The target is the ribonuclease P protein component from Chloroflexota.

Target sequence: MHKKHRLRANADIERLRREGRSQAHPLLVILMLPNDREISRFGFAVGRRIGNAARRNQIKRRMREAVRHRLARQEVSSGWDVLLIARRPIAEASYQQVDEAIGLLLRRAKLVNEGLL

Starting binder sequence: MTRDERREELERALERLFGADPDDEDDRDVVSWAASELLRIAAGEIDEESTIRDIASVLGDDSPEAYRLLERLVEAPTPEEFEAIIASV

Here is the predicted structure of the unmutated complex.
């Protein structure tokens, strides 16, 4: 995923956590807040109790890839800071299930470009 | 307690009760998000039952005991009550 789309600054993440709004899917939660930028930025979190280090890294890679290909296709609206947070059932999910969950959440959160402009 | 003081107490309690590592970036994100959600429940802004399920699943512990602890954290009025909850496990 391109560096410009990475949510990395601690102050921005802290603001997102304090002021953002979340929506839940069985596999993960989306937390989002408008930013003042021309692009949307994404962060990913997998708590330690979800799995061992290797499993948690795999889950993060899957979530990043699901977002990355949508960004590459210009499917994601600009101007949002987003944190995707894994829920326990994600550990048993296939990549396809993770990908579909992220697509559904982005659409439900109105972060999807409809191709109208 | 101020909202900021309550957030700090919630974060500390969540770390202690659910074994989150404050030096781990992901655990900090999880705990901070969970604390914010608990504050919103306490303020009556979001639904308690469904949100507690979401928090528990993100923390990786959806046992009845985890649900009960989270419900007590929503209700805790003072730092002393947070310490009492932590000590109960």
């Amino acid at each position: 995923m391109h560096k410009k789309h990475r949510l990395r600054a601690n102050a921005d993440i802290e603001r997102l956590r304090r002021e953002g709004r979340s929506q839940a899917h069985p596999l993960l939660v989306i937390l989002m807040l408008p930013n003042d930028r021309e692009i949307s930025r994404f962060g990913f979190a997998v708590g330690r109790r979800i799995g061992n280090a290797a499993r948690r890294n795999q889950i993060k890679r899957r979530m990043r890839e699901a977002v990355r290909h949508r960004l590459a296709r210009q499917e994601v609206s600009s101007g949002w800071d987003v944190l995707l947070i894994a829920r326990r059932p994600i550990a048993e999910a296939s990549y396809q299930q993770v990908d579909e969950a992220i697509g559904l959440l982005l659409r439900r959160a109105k972060l999807v470009n409809e191709g109208l402009l | 307690m101020t909202r900021d003081e309550r957030r700090e107490e919630l974060e500390r309690a969540l770390e202690r009760l659910f074994g989150a590592d404050p030096d781990d970036e992901d655990d900090r994100d999880v705990v901070s998000w969970a604390a914010s959600e608990l504050l919103r429940i306490a303020a009556g802004e979001i639904d308690e039952e469904s949100t507690i399920r979401d928090i528990a699943s993100v923390l990786g512990d959806d046992s009845p005991e985890a649900y009960r602890l989270l419900e007590r954290l929503v209700e805790a009025p003072t730092p002393e009550e947070f310490e009492a909850i932590i000590a109960s496990v």

All structures and binding outcomes described here are computational predictions, and none has been measured.

The first candidate carries the binder substitutions F18D and G60Y. It seems from the prediction that this variant binds far less strongly than the starting design. Originally, Phe18 in helix 1 hydrogen-bonds through the backbone to target Arg49, and loop residue Gly60 grazes target Arg49, Ile50 and Arg88. The variant cannot be placed reliably on the target, so its contacts are unknown. A tyrosine may not fit where glycine sits, but the two effects cannot be separated.

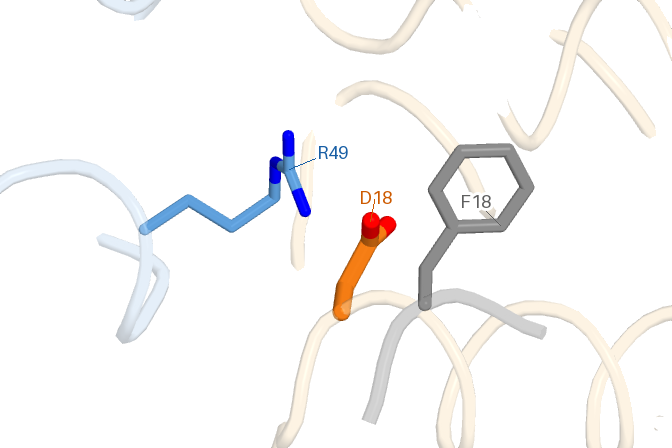
F18D beside target Arg49, with the old side chain in gray, the new one in orange and the target's residues in blue. Only one of the repeated predictions is pictured each time, with dashes for its possible hydrogen bonds; the text counts only contacts that most of the models share.

As a result of D26P and V58R together, a great deal of predicted affinity is lost. Asp26, in helix 2, hydrogen-bonds to the backbone of target Val46 and forms a salt bridge with Lys60, while Val58, in helix 3, rests against target Ile85 and Arg87. Again no dependable complex emerges. Proline cannot supply the carboxylate, and arginine brings positive charge to an already basic surface, so either could be responsible.

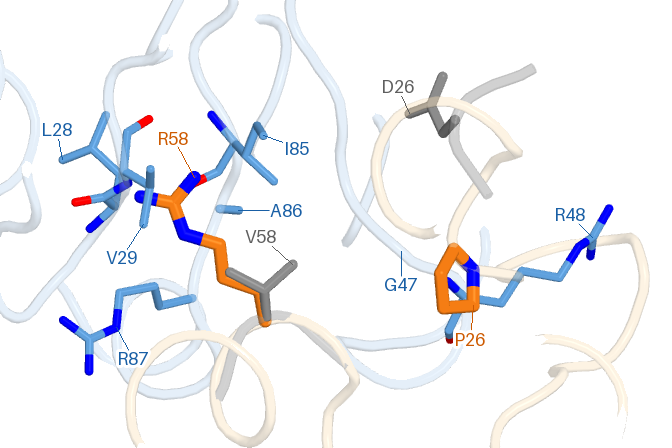
V58R and D26P laid onto the earlier design's pose, with target residues including Val29, Gly47, Arg48, Ile85 and Arg87.

Next come D24L and D29S, and my reading of the model is that they strengthen binding. Loop residue Asp24 has no steady partner, and leucine only brushes target Arg48. In helix 2, Asp29 forms a salt bridge with target Arg17 but also lies against the nonpolar Ala45 and Leu83. Ser29 reaches Arg17 with a neutral hydrogen bond, which may spare the cost of burying a charge. Both substitutions are carried forward in the best design so far, the incumbent.

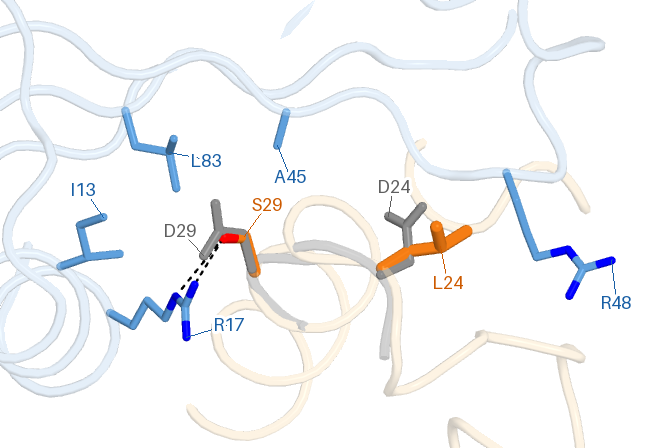
D29S and D24L with target Ile13, Arg17, Ala45, Arg48 and Leu83.

Against that incumbent, A20Q with S29D is predicted to make a poorer binder. Gln20, in a loop, skims target Gly47, Arg48 and Arg49, where alanine skims only Arg48. Asp29 recovers its salt bridge to target Arg17 and its place against Ala45 and Leu83. The loss fits the idea that this partly nonpolar site dislikes a carboxylate, although Gln20 may contribute.

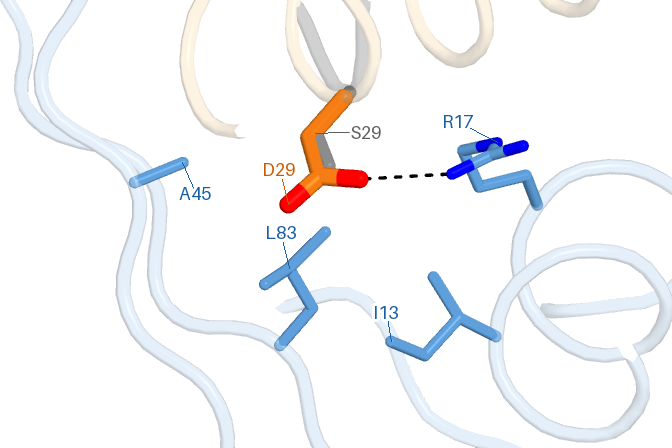
S29D among target Ile13, Arg17, Ala45 and Leu83.

With R40H and D62T, the modelled binder grips the target less well. Arg40, in helix 2, donates hydrogen bonds to the backbone of target Arg18 and Gly20, and loop residue Asp62 pairs with target Arg88. Neither replacement keeps a steady contact. Histidine probably lacks the reach of arginine, and threonine has no charge to offer.

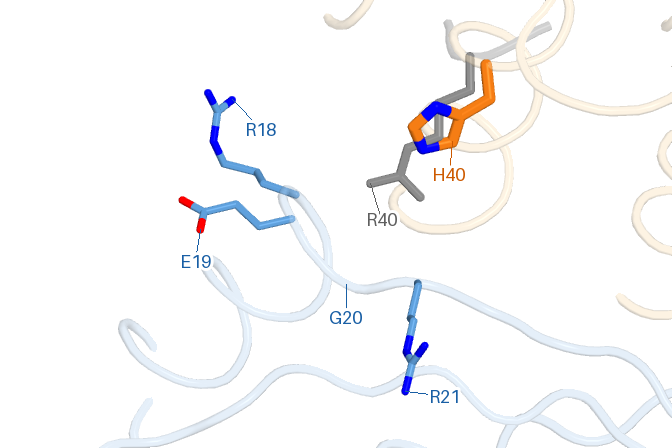
R40H near target Arg18, Glu19, Gly20 and Arg21.

The candidate with R28K and S29T seems, in the prediction, to bind about as strongly as the incumbent, which stays. Lys28 in helix 2 lies at the fringe of target Arg17, as the arginine does. Thr29 retains the hydroxyl bond to Arg17 and adds contact with target Ala45 and Leu83, so touching that patch need not be harmful. The salt bridge from binder Asp62 to target Arg88 disappears, which suggests it is dispensable.

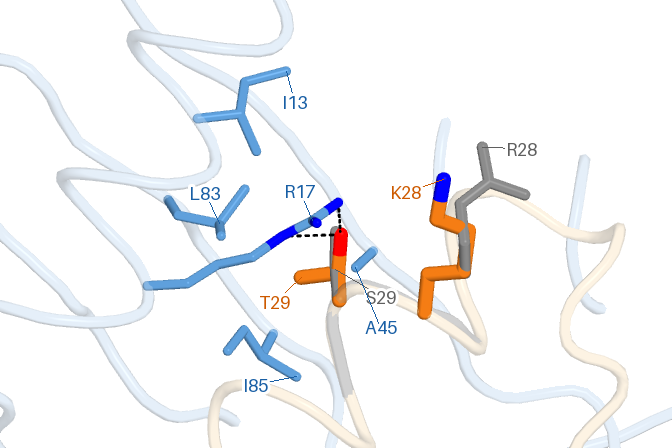
S29T and R28K with target Ile13, Arg17, Ala45, Leu83 and Ile85.

As a result of D27W and S36D, both in helix 2, computed affinity falls sharply. Trp27 still lies against target Arg48 but loses the hydrogen bond that aspartate makes to its backbone. Asp36 likewise gives up serine's bond to the backbone of target Arg17. Binder residues 18, 20 and 21 gain contacts with target Arg48 and Arg49, while binder Glu37 and Val58 let go of target Ser22 and Arg87, respectively. Small side chains that bond to the target's backbone appear hard to replace.

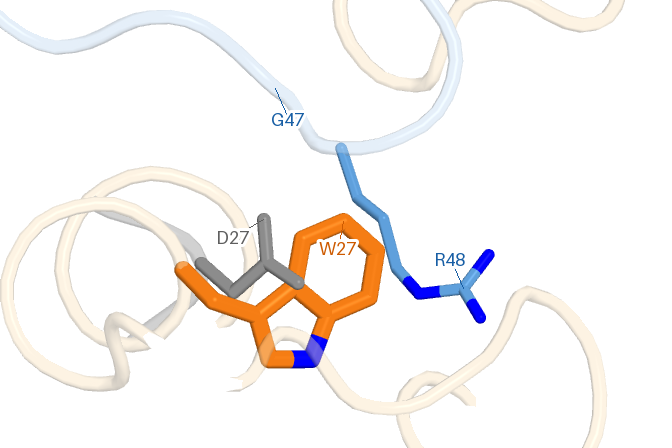
D27W beside target Gly47 and Arg48.

For E25A with D26E, my expectation from the model is much weaker binding. Position 25 in helix 2 makes only glancing contacts before and after. Glu26 preserves the salt bridge with target Lys60 and the contact with Ala45, but the hydrogen bond to the Val46 backbone is gone. One extra methylene plausibly spoils that geometry, though a cost from Ala25 cannot be excluded.

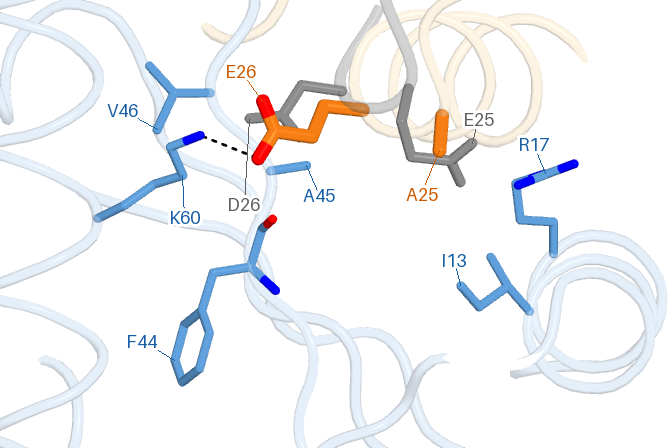
D26E and E25A with target Ile13, Arg17, Phe44, Ala45, Val46 and Lys60.

Against the incumbent, the pairing of F18S and R40Q is predicted to leave a poorer binder. Ser18 keeps the backbone bond to target Arg49, whereas Gln40 loses the bonds to the backbone of target Arg18 and Gly20. New links from binder Leu17 to target Arg49, and from binder Asp27 to target Arg48, do not compensate. Both replacements of Arg40 thus accompany a decline, which points to the value of its long hydrogen-bond donor without isolating it.

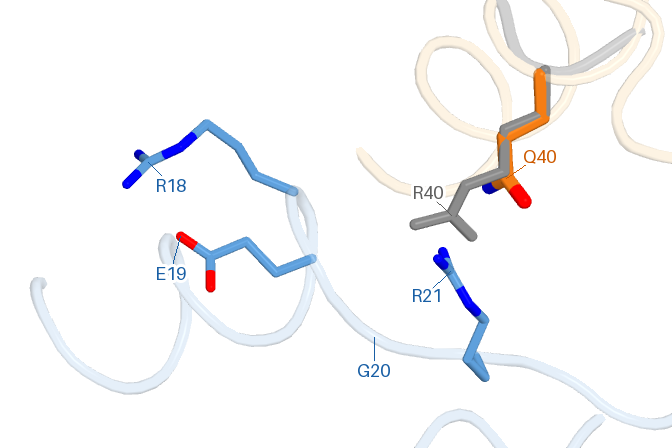
R40Q near target Arg18, Glu19, Gly20 and Arg21.

With S29Q and G60Q, the binder's predicted grip is far worse. Gln29 abandons the hydrogen bond to target Arg17 and presses on Ile13, Ala45 and Leu83, although binder Ser32 picks up a bond to that arginine. Gln60 lies against target Arg49, Ile50 and Arg88, which glycine merely approaches. The added contact may amount to crowding, and the loop may also need the backbone freedom of glycine.

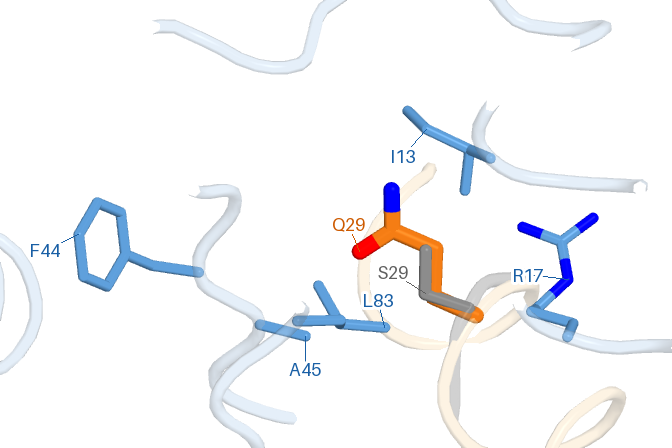
S29Q among target Ile13, Arg17, Phe44, Ala45 and Leu83.

It seems that the variant with S32G and W33Y, neighbors in helix 2, binds more strongly in the model than the incumbent. Gly32 largely withdraws from target Arg17, and binder Glu25 gains a backbone hydrogen bond to that residue. Tyr33 covers target Val29 and Ile85, as tryptophan does, but no longer touches Leu31. The smaller residues may let the helix seat more comfortably, though neither can take the credit alone. Both are carried forward in the new incumbent.

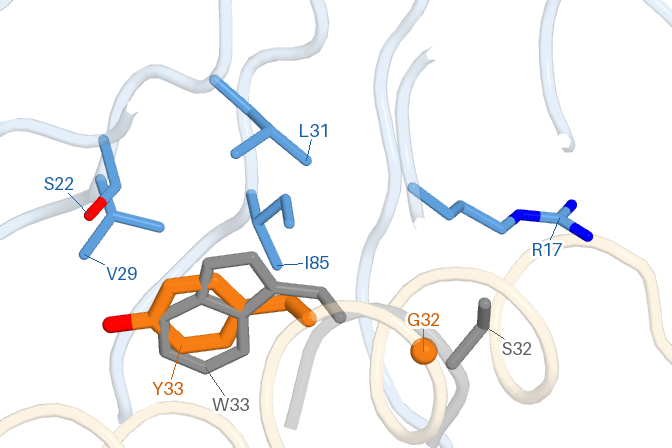
W33Y and S32G with target Arg17, Ser22, Val29, Leu31 and Ile85.

As a result of S29Y and S57Q, predicted affinity is lost. Tyr29 trades the bond to target Arg17 for contact with Ile13, Ala45 and Leu83. Gln57, in helix 3, keeps serine's bonds to target Arg87 and the Arg88 backbone and also reaches Pro89. The partners of target Arg17 change, with binder Glu25 losing its bond and Glu11 gaining a salt bridge. Since position 57 retains its interactions, the bulk at 29 is the likelier cause.

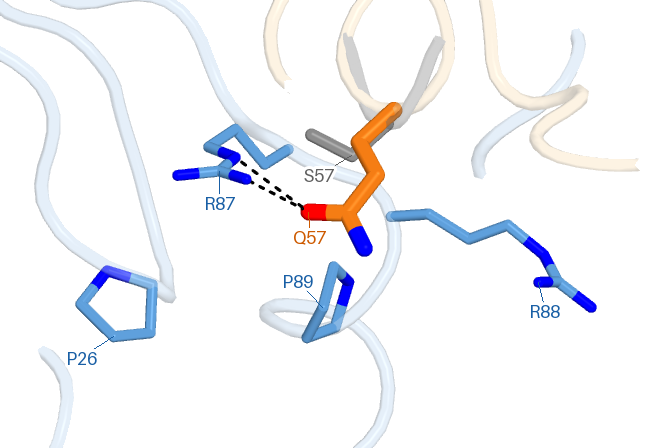
S57Q with target Pro26, Arg87, Arg88 and Pro89.

Given E11K and L24D, my reading of the prediction is that binding is essentially unchanged, and neither is kept. Lys11 in helix 1 just reaches target Glu14, where glutamate has no steady partner, and Asp24 grazes target Arg48 much as leucine does. Binder Arg7 gains a salt bridge to target Glu14, and Ser36 a bond to the target's Arg18 backbone, without net benefit. The apparent indifference at 24 suggests that D29S drove the earlier gain.

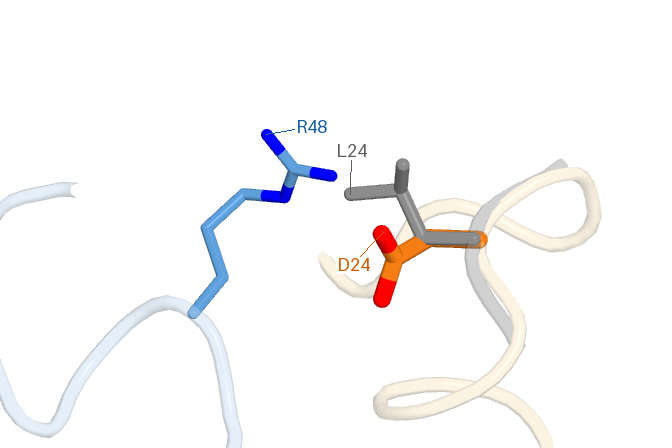
L24D beside target Arg48.

Against the incumbent, D27L with Y33H is predicted to give a far poorer binder. The model finds no trustworthy arrangement of the two proteins, so only the old contacts can guide an explanation. Leucine's side chain cannot reproduce the bond from Asp27 to the backbone of target Arg48. Histidine, smaller and more polar than tyrosine, would probably cover target Val29 and Ile85 less well.

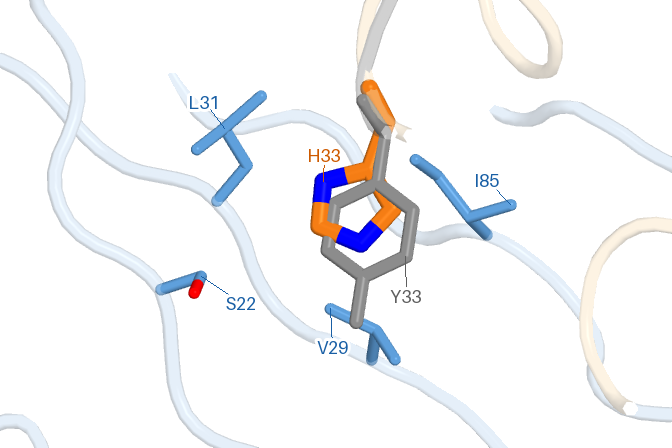
Y33H with target Ser22, Val29, Leu31 and Ile85.

With R7Y and E11K, both in helix 1, the modelled grip is about the same, and the incumbent stays. Tyr7 still lies against target Arg18, removes a pairing of like charges and hydrogen-bonds to target Glu14, with which Lys11 forms a salt bridge. Meanwhile binder Glu8 comes near the same acid, and Ser36 moves its bond from the backbone of target Arg17 to that of Arg18. Gains and costs may cancel, or these peripheral pairs may count for little.

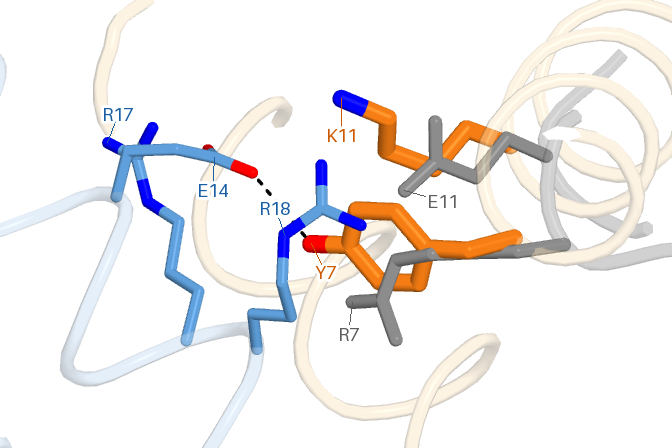
R7Y and E11K with target Glu14, Arg17 and Arg18.

The E15T and D54N variant seems, by computation, to bind about as strongly as the incumbent and is not adopted. Position 15 in helix 1 has no steady target contact with either residue. Asn54, in helix 3, stays against target Arg87 and replaces the salt bridge with a hydrogen bond, so the charge appears optional. Binder Glu25 loses its bond to target Arg17, and Asp61 its packing against target Arg49, with no evident net cost.

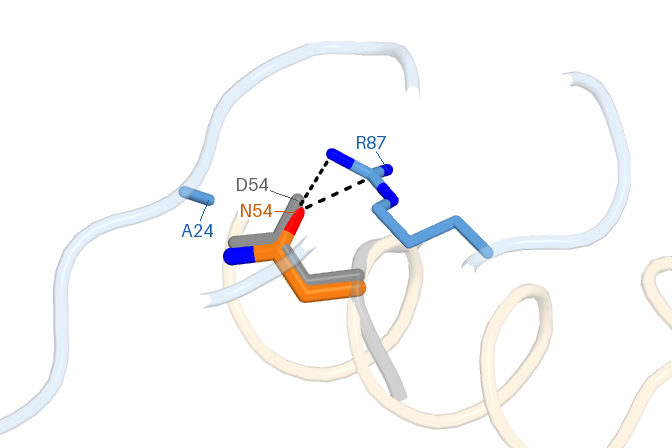
D54N with target Ala24 and Arg87.

The best design overall carries D24L, D29S, S32G and W33Y. It is predicted to bind better than the starting design, and its interface is modelled with confidence.

Final binder sequence: MTRDERREELERALERLFGADPDLEDDRSVVGYAASELLRIAAGEIDEESTIRDIASVLGDDSPEAYRLLERLVEAPTPEEFEAIIASV

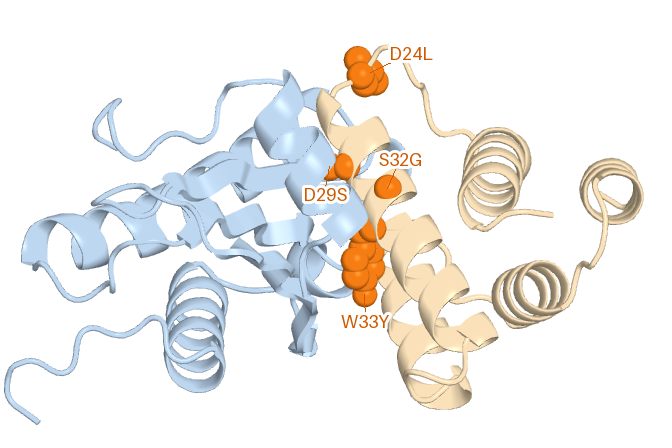
The whole final complex, with the target in pale blue, the binder in pale orange and the side chains that differ from the start as orange spheres.

Although this target is rich in arginine, the predictions favor well-placed hydrogen bonds and modest size over added charge. Binder helix 2 carries much of the interface. It does best with aspartates at 26 and 27, bonded to the backbone of target Val46 and Arg48, and with Ser36 and Arg40 bonded to the backbone around target Arg17 to Gly20. Position 29 suits a small hydroxyl side chain, serine or threonine, directed at target Arg17. Position 33 suits a sizeable aromatic over target Val29 and Ile85, with Tyr33 beside Gly32 the best combination tried. In helix 3, the favored design keeps Val58 against that nonpolar patch and polar residues at 54 and 57 beside target Arg87.

The predictions disfavor candidates with a carboxylate or a large side chain at 29, a longer acid or proline at 26, a hydrophobic residue at 27, aspartate at 36, histidine at 33, a shorter side chain at 40, arginine at 58 or bulk in place of Gly60. Because substitutions come in pairs, each of these individual preferences is an inference. Binder positions 7, 11, 15, 24 and 28 appear tolerant, and extra salt bridges at the rim bring no predicted gain.